Mutating a minibinder against a type I restriction modification specificity protein

The target is a type I restriction modification DNA specificity domain-containing protein from Bacillota.

Target sequence: MRVKLEDVCERGTSSLMQKDIVDKNGKYPVYGASGRIGSMETYQQEHQTVAVVKDGAGIGRTMLLPEKSSVIGTMQYLIPKNCIESEYLYYVVKYMHLEKYFSGATIPHIYFRDYKTEEFNLHDKTEQREIVSTLKRIEAIISNRQEQLTKLDELIKARVVEFSIPHQMAL

Starting binder sequence: MSKSQKKIKEILEKYAKIFAEEKKQLEDFLSGKEEEPPTKEELIEFREKSIKLYKELIEEAKEVIFYE

All structures and binding effects described here are computed, and none has been measured.

What does K40R do in the binder's second helix, where lysine rests against target R159 and V160?

Prediction: The calculation finds little difference, so the starting design remains the reference, the best design so far, on which each mutant is built. Arginine touches the same two residues, as might be expected of another long, positive side chain.

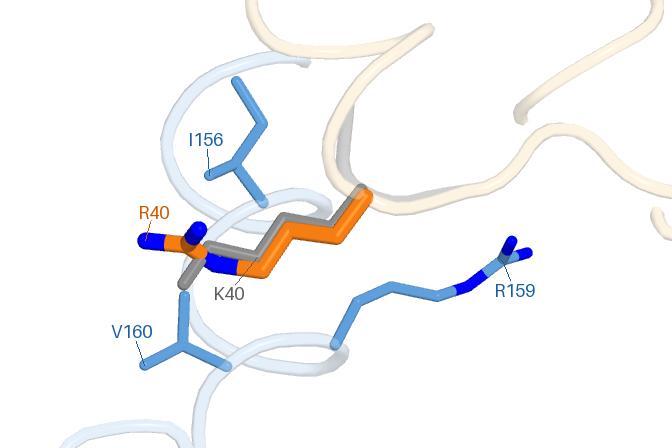
K40R beside target I156, R159 and V160, with the old side chain gray, the new one orange and target residues blue. Here and below, any dashes link polar atoms that lie close in one sampled model; the text follows the consensus of the predictions, so the two can differ.

What about L12F in the first helix, where leucine lies against target T134, R137 and I138?

Prediction: Modelled binding is about the same, and the reference stands. Phenylalanine keeps those contacts and reaches target I141, suggesting room for a ring but little need for one.

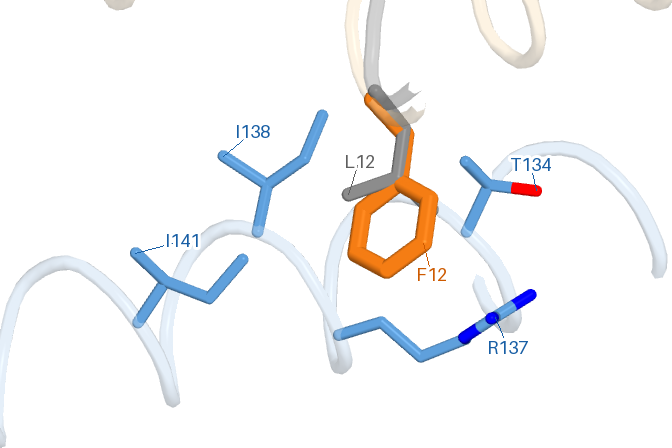
L12F with target T134, R137, I138 and I141.

How does Q5L fare near the start of the first helix, where glutamine touches target E127 and E130?

Prediction: The mutant is predicted to bind more tightly and becomes the reference. Leucine meets target E130 and I131, while binder I8 gains target I138. A medium-sized nonpolar side chain probably suits the hydrophobic surface of target I131.

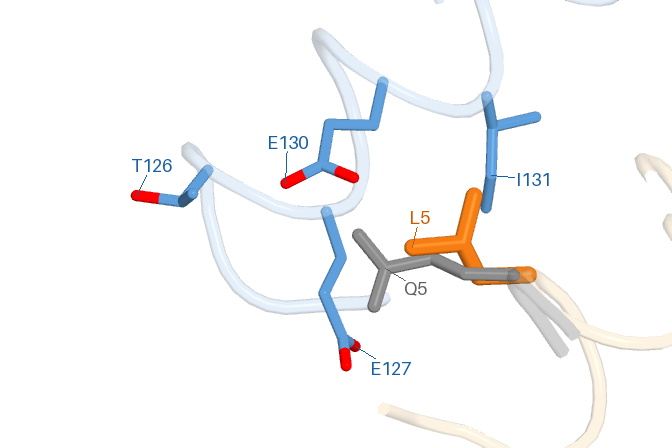
Q5L with target T126, E127, E130 and I131.

What follows from F19G+I58Y, when F19 in the first helix covers target I141 and R145, and I58 in the second grazes target I142?

Prediction: The pair is disfavored by the calculation and dropped. Tyrosine reaches target Y95, but glycine hardly meets target R145. Lost packing and glycine's poor helix propensity may outweigh the new contact, though neither mutation is tested alone.

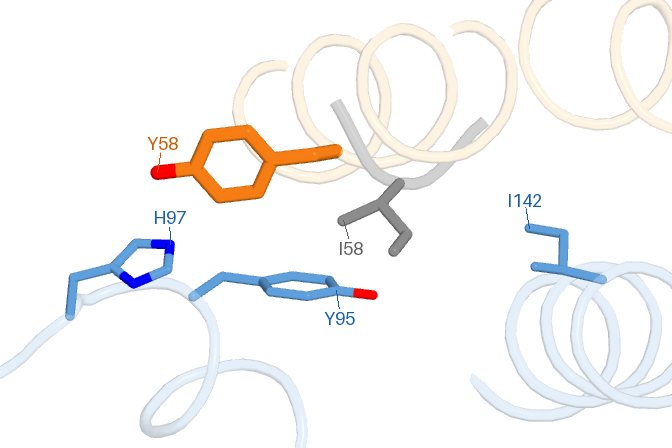
I58Y with target Y95, H97 and I142.

What does F19Y+S50W do, with F19 on target I141 and R145, and S50 in the second helix just brushing target R145 and L149?

Prediction: This mutant comes out behind the reference. Tyrosine touches target I141 and N144, and tryptophan spreads over target R145, Q148 and L149. Binder I8 and I44 lose hydrophobic contacts, so the added bulk may disturb the fit elsewhere.

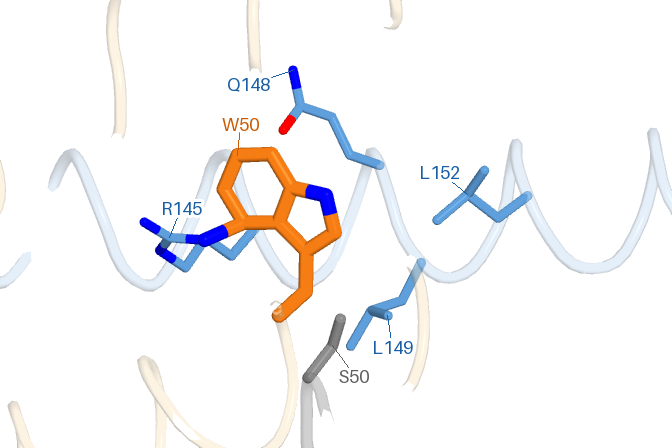
S50W with target R145, Q148, L149 and L152.

What happens with S4H+V64H, at opposite ends of the binder, where S4 skims target H123 and the V64 backbone hydrogen bonds to target N121?

Prediction: The mutant is less likely to bind, by the model, and is set aside. Binder H4 settles against target H123, but H64 finds no lasting partner, and binder I8 loses target L135 and I138. These losses plausibly exceed the gain.

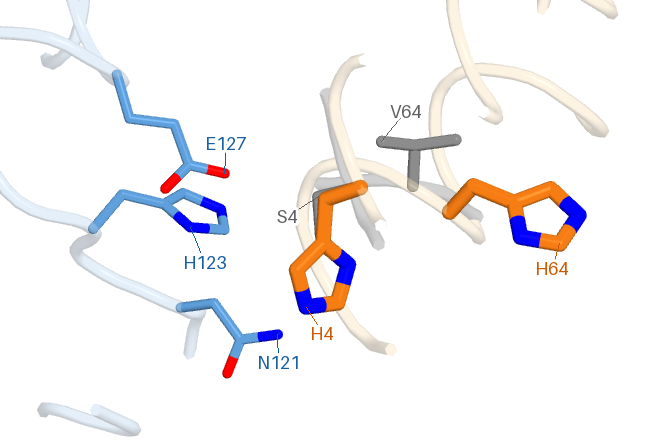
S4H+V64H with target N121, H123 and E127.

How does L5K+F66K compare, given that L5 touches target E130 and I131, and F66, ending the second helix, nestles among target V92, Y95, M96 and F120?

Prediction: It is computed to be strongly unfavorable, and the reference stays. Binder K5 forms a salt bridge with target E130 but leaves I131. Binder K66 keeps a backbone hydrogen bond to target R2, but gives up the hydrophobic patch and sits near target K100. Repulsion between these lysines may compound the lost packing.

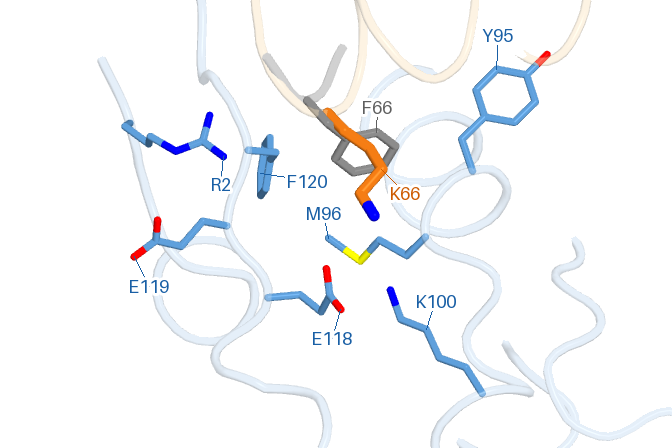
F66K with target R2, Y95, M96, K100, E118, E119 and F120.

What comes of P37Y+L43E, where P37 in the connecting loop lightly touches target R159, and L43 in the second helix sits against target L152, L155, I156 and R159?

Prediction: The pair is predicted to bind more weakly and is not kept. Tyrosine makes no stable contact, and glutamate retains only target I156 while approaching target D153. An acid on a hydrophobic patch beside another acid is a likely cost, though losing proline could also matter.

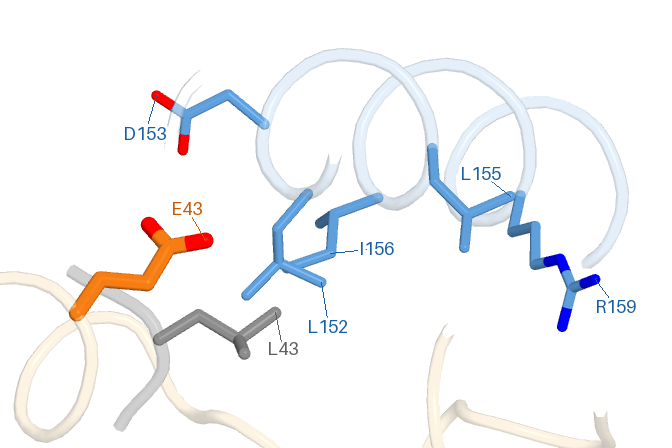
L43E with target L152, D153, L155, I156 and R159.

What about I65Q+F66Q, where both original residues touch target V92 and Y95, F66 also meets target M96 and F120, and their backbones hydrogen bond to target N121 and R2, respectively?

Prediction: The mutant falls far behind and is discarded. The model cannot place it reliably, so its contacts are unknown. Making both side chains polar may remove the hydrophobic anchor at this end.

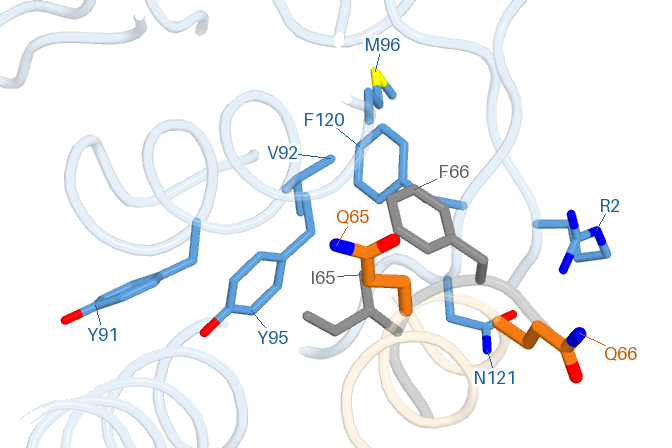
I65Q+F66Q laid onto the reference pose, with target R2, Y91, V92, Y95, M96, F120 and N121.

What does F19H+Y54N do, with F19 against target I141 and R145, and Y54 in the second helix against target I142?

Prediction: The pair is favored by the calculation and becomes the reference. Histidine keeps both contacts and adds target N144, while asparagine holds target I142 and hydrogen bonds to R145. Smaller polar groups may suit this partly polar stretch, but the credit cannot be divided between them.

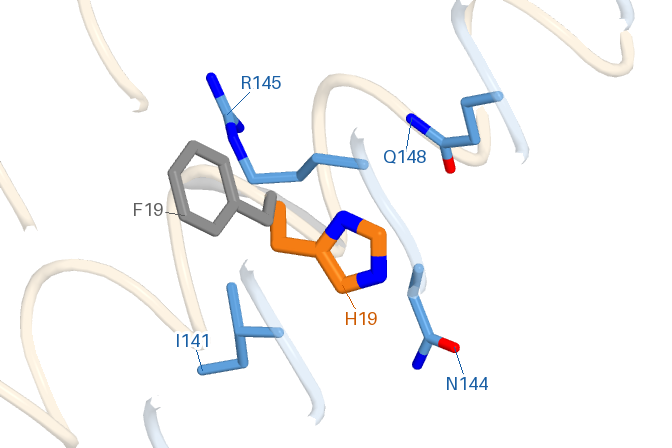
F19H with target I141, N144, R145 and Q148.

How does K23V+F66E fare, when K23 in the first helix grazes target Q148 and F66 occupies the patch of target V92, Y95, M96 and F120?

Prediction: It comes out about level, leaving the reference unchanged. Valine remains marginal, and glutamate loses the patch but keeps the backbone bond to target R2. New hydrogen bonds, from binder S4 to target H123 and binder E68 to target N121, may compensate. The ring appears dispensable here, hinting that the earlier losses involving position 66 owed something to positive charge or to the accompanying mutations.

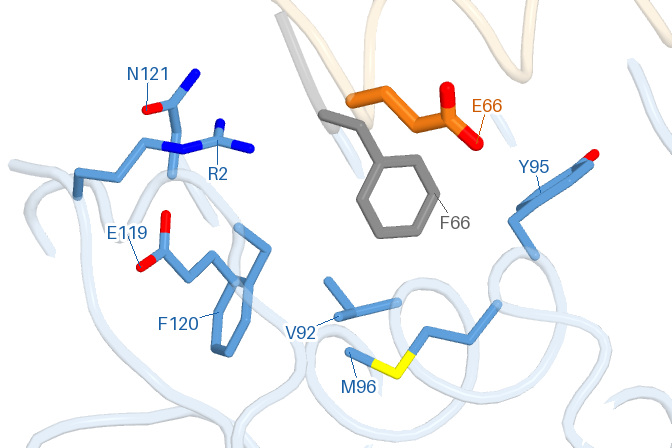
F66E with target R2, V92, Y95, M96, E119, F120 and N121.

What is the effect of L26N in the first helix, where leucine leans on target Q148 and L152?

Prediction: The mutation is computed to be unfavorable and is dropped. Asparagine has no persistent partner, the binder shifts, and binder L5 and I8 lose target I131 and L135, respectively. Leucine's nonpolar bulk probably helps hold the helix in position.

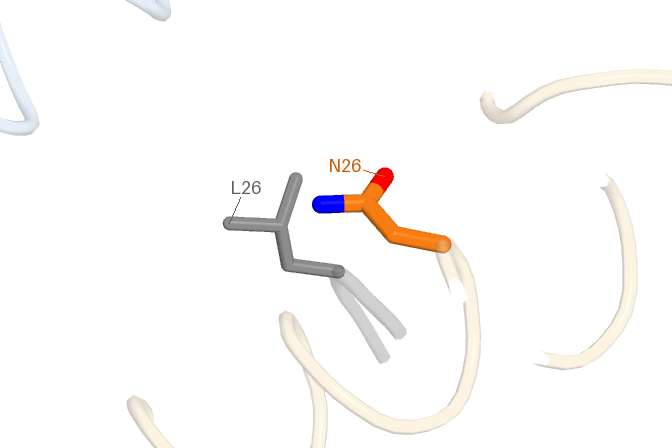
L26N, with the earlier binder laid onto the mutant's pose.

What happens with F29I+Y67N, where F29 late in the first helix scarcely reaches target L155, and the backbone of Y67 in the tail hydrogen bonds to target N121?

Prediction: The mutant is more likely to bind, by the model, and becomes the reference. Isoleucine only brushes target L155, as asparagine does target R2 and N121. Elsewhere, binder S50 and L53 gain packing against target R145, and S50 also against target L149. The local contacts do not explain the gain.

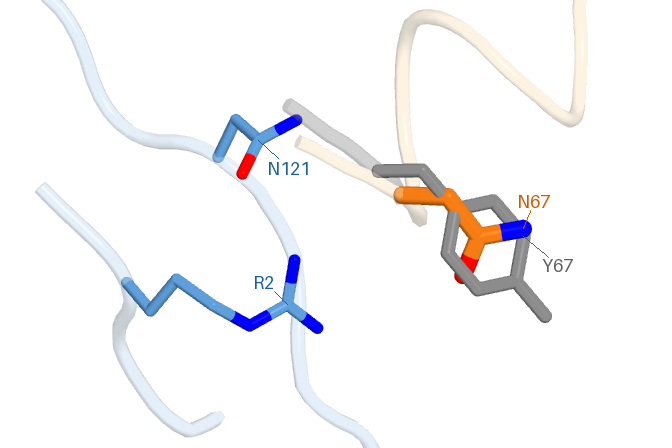
Y67N with target R2 and N121.

What does L5F+I8R do in the first helix, where L5 meets target E127, E130 and I131, and I8 meets target T134, L135 and I138?

Prediction: Binding is expected to weaken, so the reference holds. Phenylalanine keeps only target E130. Arginine forms salt bridges with target E127 and E130 but abandons L135 and I138. The new charge pairs apparently do not repay the lost hydrophobic contacts.

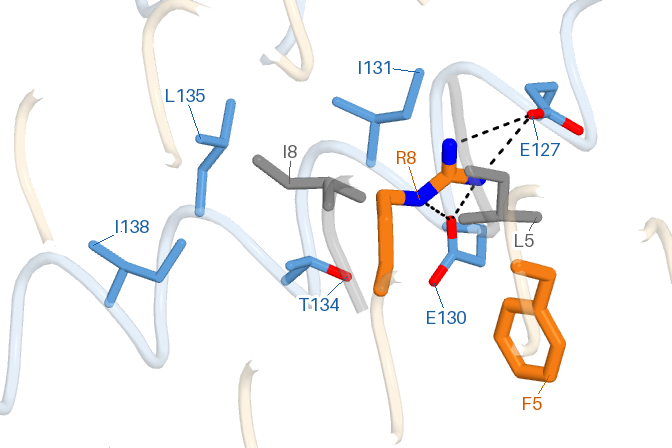
L5F+I8R with target E127, E130, I131, T134, L135 and I138.

And L5Y alone, replacing the same leucine against target E127, E130 and I131?

Prediction: It is heavily disfavored by the calculation and is not kept. Tyrosine touches only target E130, and binder K9 loses its salt bridge to that residue. Like phenylalanine, it misses target I131, which suggests that a large ring fits poorly here.

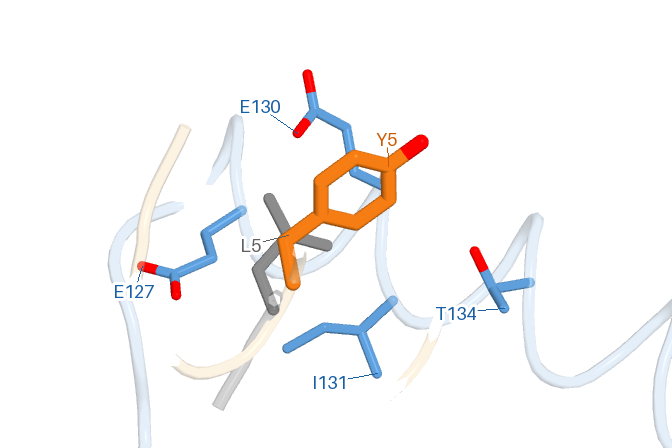
L5Y with target E127, E130, I131 and T134.

How does L5K+R47F compare, replacing that leucine along with a second-helix arginine that lies along target L149, L152 and I156 and forms a salt bridge with target D153?

Prediction: Computed binding is roughly unchanged, and the reference is retained. The binder shifts, with lysine pairing with target D124 and phenylalanine covering target R145, Q148, L149 and L152. The altered pose seems to trade one set of contacts for a comparable one.

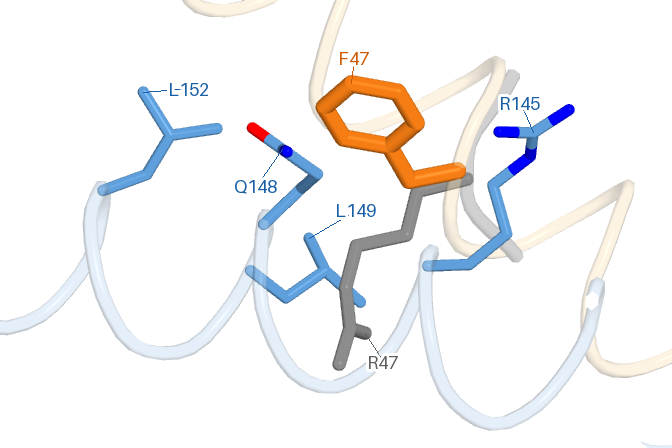
R47F with target R145, Q148, L149 and L152, the earlier binder laid onto the mutant's pose.

What comes of L12Q+L30Y in the first helix, where L12 touches target T134, R137 and I138, and L30 touches target K151?

Prediction: The pair is neither favored nor disfavored and is not carried forward. Glutamine keeps leucine's partners, while tyrosine hydrogen bonds to the backbone of target K151 and rests on L155. Both sites appear tolerant, although opposing effects could cancel.

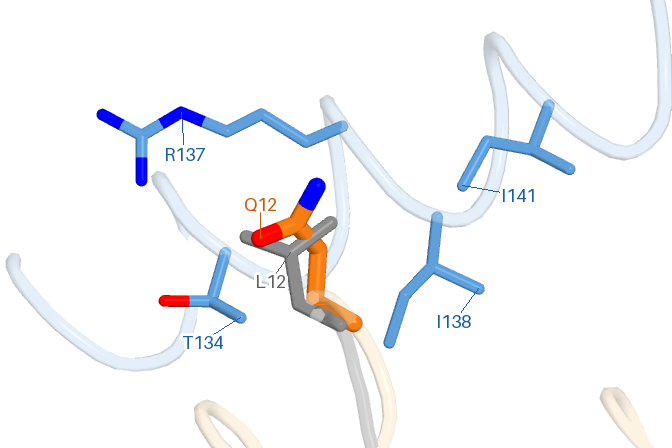
L12Q with target T134, R137, I138 and I141.

The best design overall is Q5L+F19H+F29I+Y54N+Y67N. It comes out far ahead of the start in the prediction, with a confidently modelled interface.

Final binder sequence: MSKSLKKIKEILEKYAKIHAEEKKQLEDILSGKEEEPPTKEELIEFREKSIKLNKELIEEAKEVIFNE

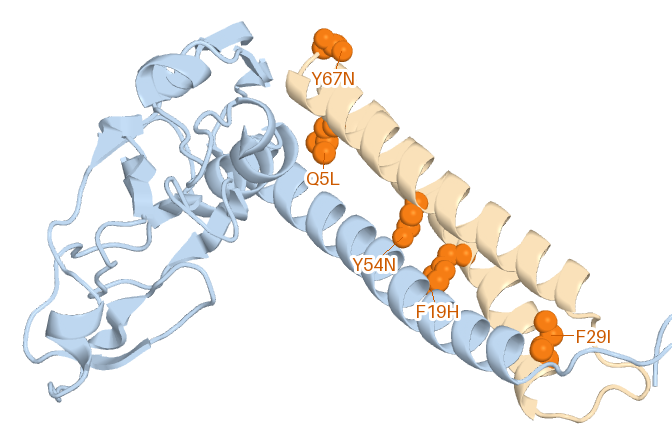
The final complex, with the target pale blue, the binder pale orange and side chains that differ from the start as orange spheres.

Against this target, the predictions favor aliphatic side chains along the helical stretch from target I131 to I156. Binder L5 has the clearest support, followed by L26, while the case for I8 and L43 rests on paired mutations. Around target N144 and R145, they favor the polar binder pair H19 and N54, taken together. Salt bridges from binder K9, E22 and R47 to target E130, R145 and D153, respectively, accompany this packing. Binder I65 and F66 cover target V92 and Y95 and make backbone hydrogen bonds to target N121 and R2. Binder I29 and N67 are favored jointly despite little contact, and positions 12, 30 and 40 appear to allow some variety.

The predictions argue against a large ring at binder position 5 and a small polar residue at 26. With less certainty about individual causes, they also discourage arginine at 8, glycine at 19, an acid at 43, great bulk at 50, a positive charge at 66, and making 65 and 66 polar together.